A surface made largely of prolines, leucines and serines poses an awkward chemical problem: a binder must cover its nonpolar side chains while satisfying the hydroxyls, backbone groups and occasional charges among them. Here that surface belongs to a GIY-YIG domain-containing protein from Alphaproteobacteria, and much of it lies in loops.

The target sequence is: MAFPSPQRSPLASILAGLPPPPAPLGHVWGDDGAGYRYRFAVYDIHACPSAPNAVYIFAALQGLTYVPLYVGRAEALSRRLSDHERRDEAIRRGARYLLVHVPGVSDPVGYAEAERRLIRHYAPTLNEQHNPLAALLAR

The starting design, a helical minibinder of 79 residues, is: MSKKEILFRLLKIIKEVIREFKEKGYLSDEYAERAERILDNQHDELASSDDDEDVDVAYFFLYELARYLESIAIERYAA

Co-folded model of the target and the binder:
């Protein structure tokens, strides 16, 4: 007997008629040094995904390791990225990727707390230059 | 049908699926309650906005949530 077909799902029917959002290049896990792991979607540094309530990272790739140069947060990521002075500076310092984490329904860590933890853990150069008190507290 | 009207339809379907999956035990009560709160906030933001970017932000979230719920349905039907 054939297995049930996907068309039994009402979600499958409606999704088939919708253009998907732009796909990321891939995914990577990041740690916050406090026992939580974040799944980041990886985009080209020039992308402007429409992610809500996102924590994001401008990152360089050194070997096989992403190196955070700036960590930020946004309620509407694409709006934040449309005029972002730190992106140009990050690109000059070698950033090639935009990493985006949107907390899921079950995530105990919201995007503002994620931002604080990631800044504290990675101490990104561009966050330290523009917010020395936060960088000191993150140590 | 406008993009906004499509999103309201999608939101309604997602809420019905979440309630069904909660009843069937596919989702915990905690997950379902948090998801419904988030969806109600998304509905209010979408209803109060005429900005195309707010629509795109809602689209991103609702599409990805629908994909997640569909993956649960597929796993349960395959079992």
């Amino acid at each position: 007997m054939a297995f049930p077909s996907p068309q039994r799902s009402p979600l499958a029917s409606i999704l088939a008629g919708l253009p998907p959002p732009p796909a990321p290049l891939g995914h990577v896990w990041g740690d916050d040094g406090a026992g939580y792991r974040y799944r980041f979607a990886v985009y080209d540094i020039h992308a402007c995904p429409s992610a809500p309530n996102a924590v994001y990272i401008f990152a360089a790739l050194q070997g096989l390791t992403y190196v955070p140069l700036y960590v930020g947060r946004a309620e509407a990521l694409s709006r934040r990225l449309s005029d972002h002075e730190r992106r140009d500076e990050a690109i000059r310092r070698g950033a090639r990727y935009l990493l985006v984490h949107v907390p899921g329904v079950s995530d105990p860590v919201g995007y503002a707390e994620a931002e604080r933890r990631l800044i504290r853990h990675y101490a990104p150069t561009l966050n330290e230059q523009h917010n020395p008190l936060a960088a000191l507290l993150a140590r | 049908m406008s993009k906004k009207e499509i999103l309201f339809r999608l939101l309604k379907i997602i809420k019905e699926v979440i309630r069904e999956f909660k009843e069937k035990g596919y989702l915990s009560d905690e997950y379902a309650e948090r998801a419904e709160r988030i969806l109600d906030n998304q509905h209010d933001e979408l209803a109060s906005s005429d900005d195309d970017e707010d629509v795109d932000v809602a689209y991103f979230f609702l599409y990805e949530l629908a994909r997640y719920l569909e993956s649960i349905a597929i796993e349960r039907y395959a079992a």

All structures and binding effects here come from computation rather than measurement. Each variant is compared with the parent sequence, the best design so far, and substitutions always refer to the binder.

Consider R34F in helix 2 with Y63I in helix 3. Relative to the parent sequence, predicted affinity is lowered. The pair removes a positive charge and a hydroxyl, but neither the starting design nor this variant can be placed reliably on the target, so contacts cannot explain the loss.

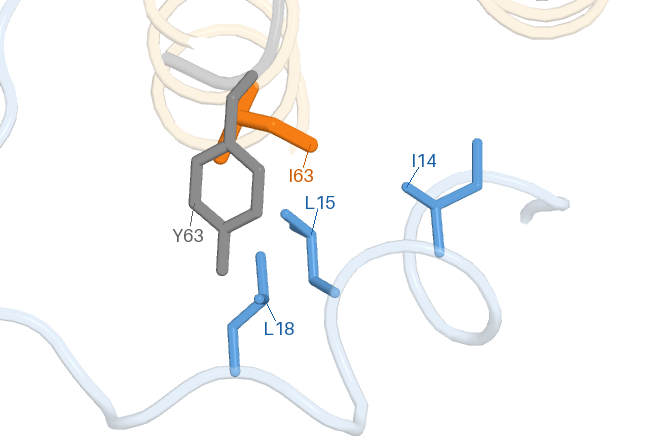
Y63I near target I14, L15 and L18, with the old binder overlaid on the new pose; in close-ups, old side chains are gray, new ones orange and target residues blue. Dashes in these pictures mark polar contacts in a single prediction; the text counts only contacts that most of the models share.

Against the parent sequence, the combination of V17I, Y31W and E53R likely loses on binding. It enlarges side chains in helices 1 and 2 and reverses a charge in helix 3. The binding geometry stays uncertain, and no single substitution can be blamed.

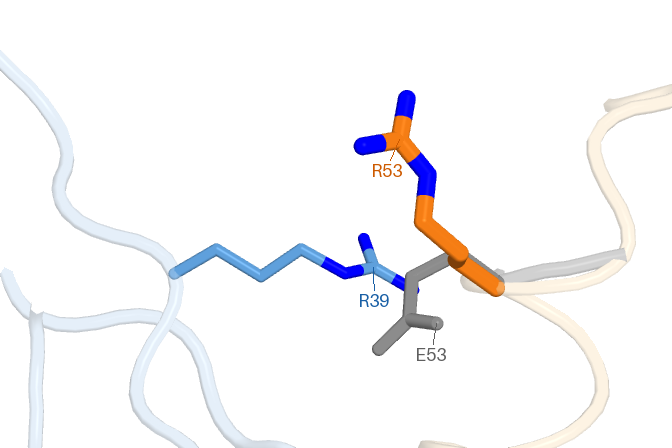
E53R with target R39, the old binder overlaid on the new pose.

With E53D and E64D, predicted binding goes down. Both helix 3 side chains keep their charge but lose a methylene. Aspartate generally suits a helix less well than glutamate, which may contribute, though there is no dependable complex to inspect.

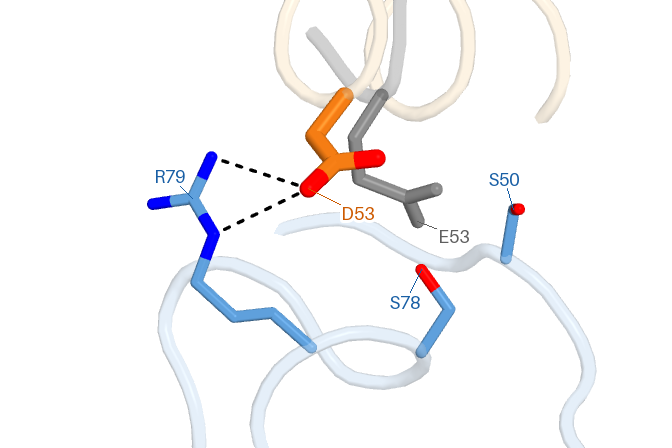
E53D with target S50, S78 and R79.

Once D54E, D56E and A66G enter helix 3, the binder is expected to bind more loosely. Two acids lengthen, and glycine adds backbone flexibility that could weaken the helix. With the placement still unresolved, that remains a guess.

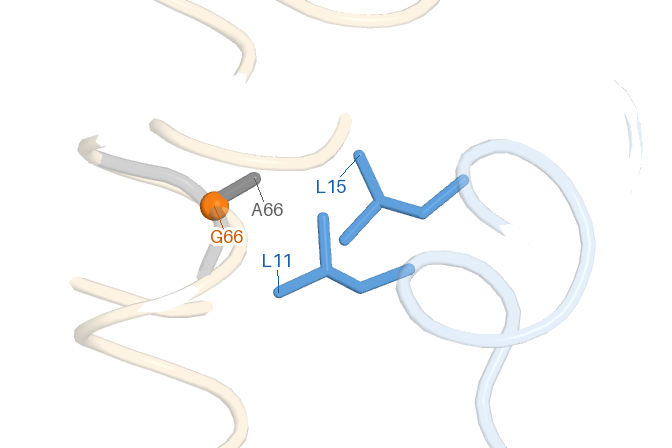
A66G with target L11 and L15, the old binder superimposed on the new pose.

If the binder takes on L10V and Y31M, its engagement with the target will likely be impaired. Helix 1 loses some nonpolar bulk and helix 2 an aromatic ring, but no trustworthy contacts show which matters.

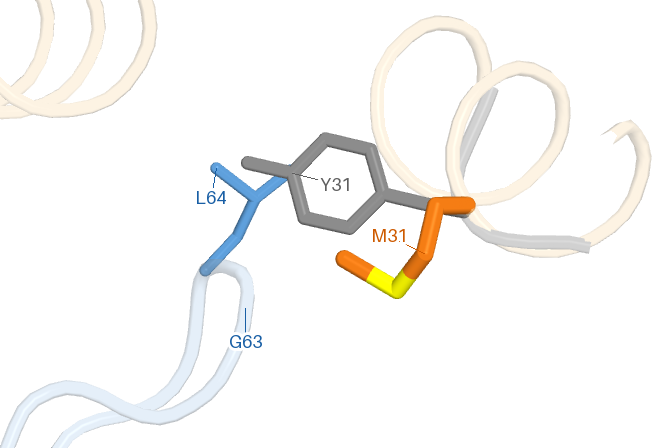
Y31M with target G63 and L64, the old binder overlaid on the new pose.

In the variant with L10F, R34P and Y63S, the binder's modelled hold is weaker. Proline lacks the backbone hydrogen needed for helical hydrogen bonding and may disturb helix 2, although its effect is not isolated and the docking remains uncertain. The starting design is still the parent sequence.

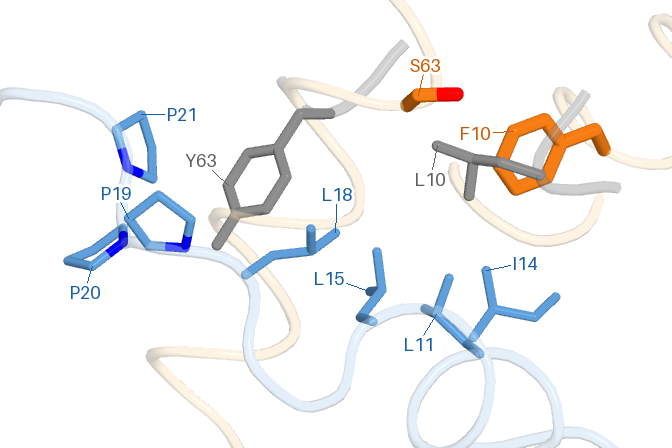
Y63S and L10F with target L11, I14, L15 and L18 through P21.

Consider V17T with D56N. Predicted affinity is greatly raised, and both substitutions are carried forward. The binder now has a well-defined placement, in which T17 in helix 1 grazes target L11 and N56 in helix 3 grazes target S50. Threonine replaces a methyl with a hydroxyl, and asparagine removes a negative charge, each with little change in size. Such faint contacts do not explain so large a gain, and the credit belongs to the pair.

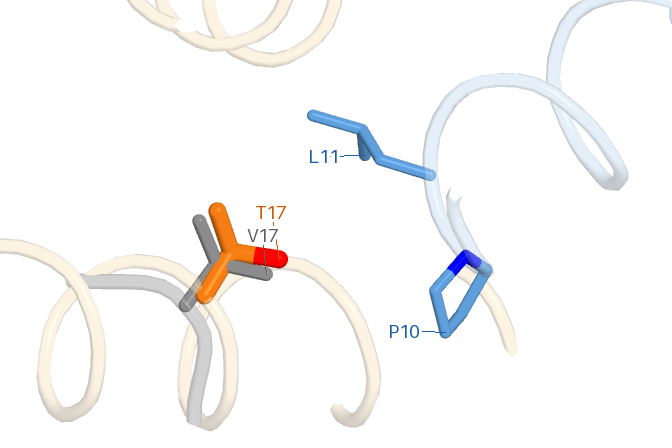
V17T with target P10 and L11.

Against the new parent sequence, the set E53F, F60W and E70S likely loses heavily on binding. Beforehand, binder E53 hydrogen-bonds to target S50 and S78 and rests against R79. Binder F60 lies against target P21, S50, A51 and P52, while binder E70 hydrogen-bonds to target S9 and touches A12. Afterward, the binder has no reliable placement. Phenylalanine cannot replace those hydrogen bonds, tryptophan needs more room and serine has less reach, so any of these helix 3 changes could contribute.

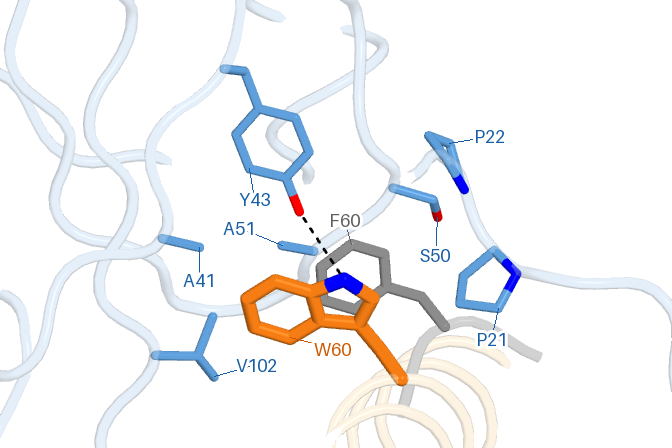
F60W with target P21, P22, A41, Y43, S50, A51 and V102.

With I13A alone, computed binding goes down. In helix 1, the isoleucine nestles against target P10, L11 and I14, whereas alanine only brushes the latter two. This nonpolar face of a target helix appears to need more cover than a methyl group offers, and I13 stays.

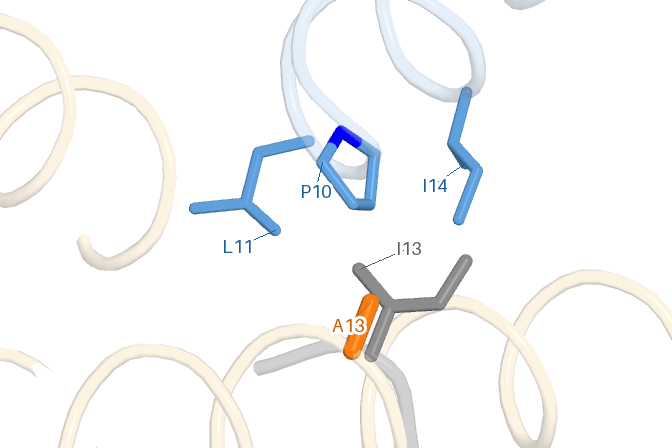
I13A with target P10, L11 and I14.

Once E64L is introduced, the binder is predicted to bind more tightly. Neither side chain makes a persistent target contact from this helix 3 position. Elsewhere, binder I6 gains contact with target L18 and binder A35 with target V105, while binder Y63 loses target L18. Replacing a charge with a nonpolar group may let the interface settle differently, an indirect explanation at best. L64 joins the parent sequence.

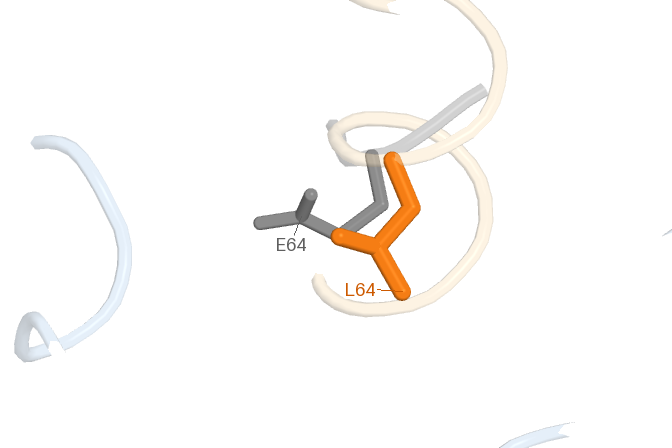
E64L, with no target residue near enough to draw.

If the binder takes on E30K, its engagement will likely be preserved. Neither residue at this helix 2 position holds a contact with the target, which plausibly explains why even a charge reversal matters little. The parent sequence keeps E30.

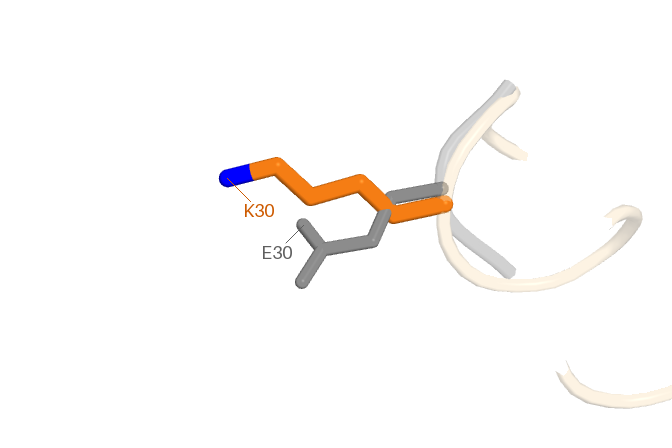
E30K, with no target residue within drawing distance.

In the D51N variant, the binder's predicted hold is weaker. D51, in a binder loop, forms a salt bridge with target R79; asparagine keeps only a hydrogen bond, and binder I6 also loses target L18. Because the two side chains are nearly the same shape, the comparison suggests that the charge itself matters. D51 is retained.

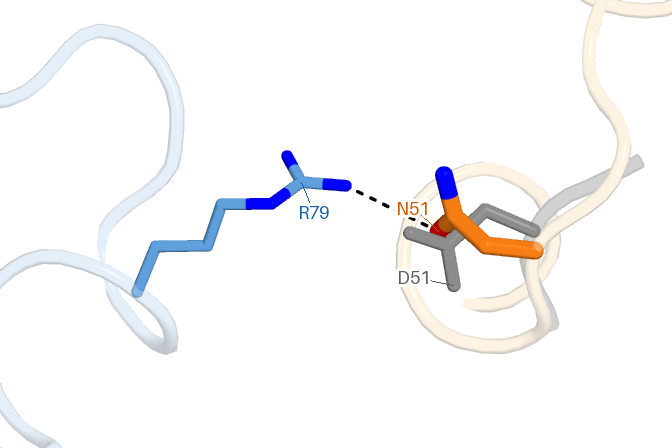
D51N with target R79.

Consider F61R in helix 3. Modelled affinity is raised, and the substitution is kept. Phenylalanine rests on target P52; arginine preserves that contact and adds a hydrogen bond to target N53. Its hydrocarbon stem can apparently cover the proline while its polar tip does something the ring cannot.

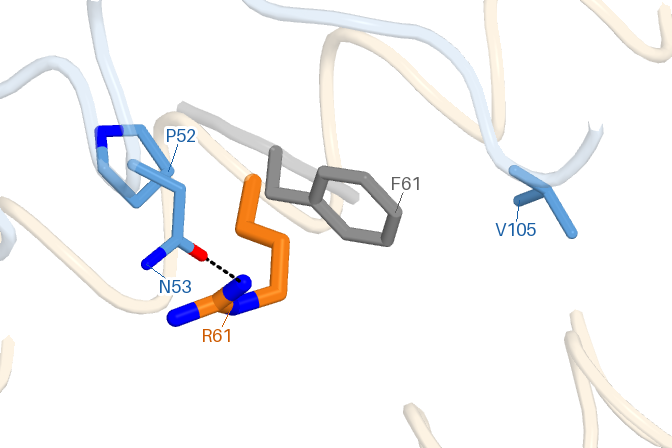
F61R with target P52, N53 and V105.

Against this parent sequence, the combination of I14V, D54L and R61H likely loses by a wide margin. In the parent, binder I14 only skims target L11, binder D54 forms a salt bridge with target R79, and binder R61 engages target P52 and N53. The variant cannot be placed with confidence. Leucine cannot make the salt bridge and histidine lacks arginine's reach, making both plausible causes, though neither is tested alone.

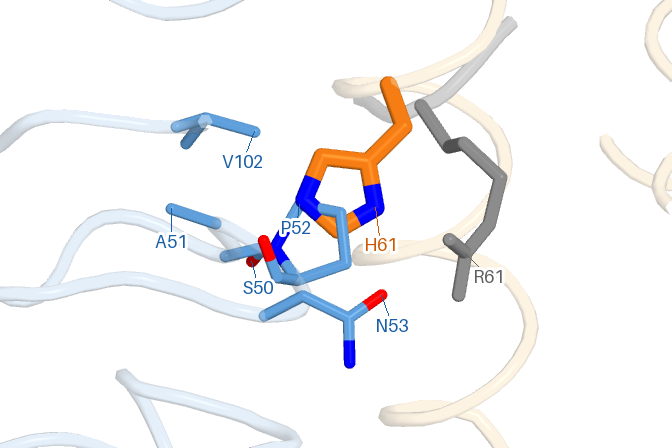
R61H with target S50 through N53 and V102, the variant overlaid on the earlier design's pose.

With R67K, expected binding stays about where it is. Both side chains are positive, and both make only glancing contact with target L15 from helix 3, so the interface probably has little to distinguish between them. R67 remains.

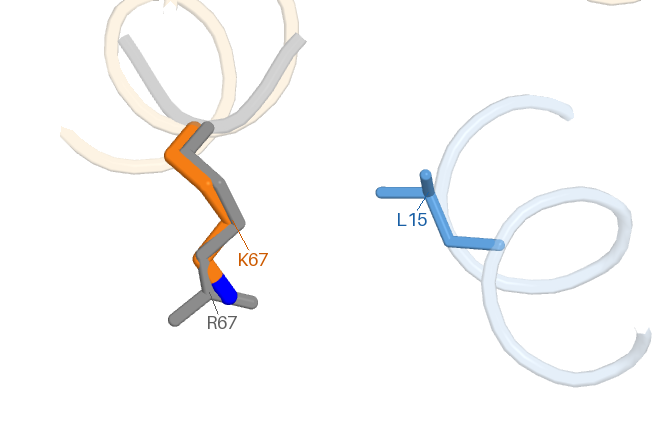
R67K with target L15.

Once L64F is introduced, the binder is predicted to bind far more loosely. In the current parent sequence, L64 sits against target V102; phenylalanine meets target P21 instead. Binder Y63 and R67 gain contacts with target L18 and L15, respectively, but binder I6 loses target L18, and binder L69 and E70 lose their packing against target L11. The larger, rigid ring seems to shift the fit across the interface. Leucine stays, perhaps because it avoids both glutamate's charge and phenylalanine's bulk.

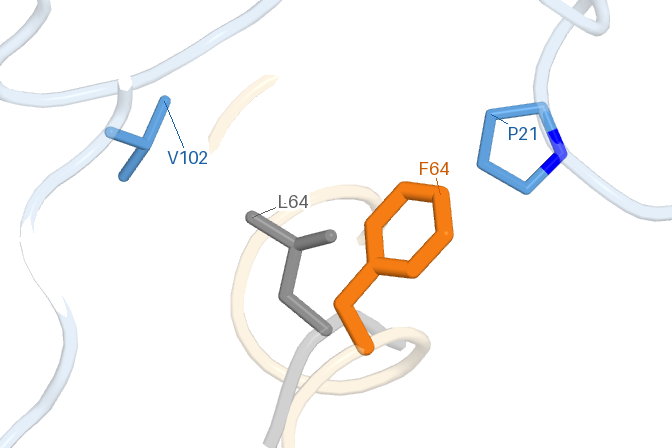
L64F with target P21 and V102.

If the binder takes on K12E, Y31D and Y68E, its engagement will likely be enhanced. Position 12 in helix 1 has no lasting target contact before or after. In helix 2, D31 keeps the tyrosine's contact with target V105 and adds S106. In helix 3, where Y68 has no steady partner, E68 lies against target G104 and V105 and hydrogen-bonds to the V105 backbone.

Elsewhere, binder T17 settles against target L11, and binder R34 against target D107 and P108. In exchange, binder I38 loses target V105, binder F60 loses target P52, and binder R61 gives up its hydrogen bond to target N53. A better polar fit to the loop around target V105 may explain the gain, but the substitutions are not separated, and all three are kept.

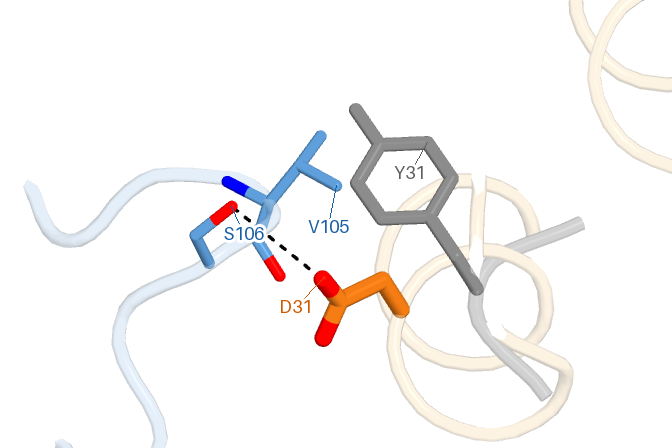
Y31D with target V105 and S106.

The best design overall carries K12E, V17T, Y31D, D56N, F61R, E64L and Y68E. It has a confidently modelled interface and is predicted to bind far better than the start.

Its sequence is: MSKKEILFRLLEIIKETIREFKEKGYLSDEDAERAERILDNQHDELASSDDDEDVNVAYFRLYLLARELESIAIERYAA

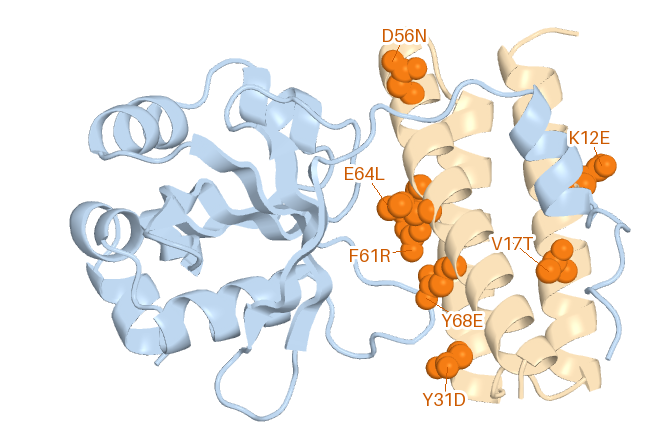
The whole final complex, with the target pale blue, the binder pale orange and side chains that differ from the start as orange spheres.

The predictions favor a binder that covers the target's nonpolar stretch from P10 to P21 and meets the neighboring polar groups with suitable partners. Binder I13 needs enough hydrophobic bulk to span target P10, L11 and I14, with binder I6, L10, A66 and L69 covering nearby side chains. The binder's aromatic Y59, F60 and Y63 lie against proline-rich loops, though none is tested alone. Around target R79, the models favor acids: binder D51 and D54 form salt bridges, with the clearest evidence for D51, and binder E53 hydrogen-bonds to target S50 and S78.

Along the target loop from V102 to P108, they favor a long side chain with a polar tip at binder position 61, where arginine ends up hydrogen-bonded to the backbone of target P103, and a medium-sized aliphatic one at 64. Binder D31, R34 and E68 supply polar side chains around target V105. Binder T17 and N56 are favored as a pair, while positions 30 and 67 tolerate lysine. The changes to avoid, on these predictions, are trimming I13, neutralizing D51, placing glutamate or phenylalanine at 64 and, less certainly, replacing the acids at 53 and 54 with nonpolar residues.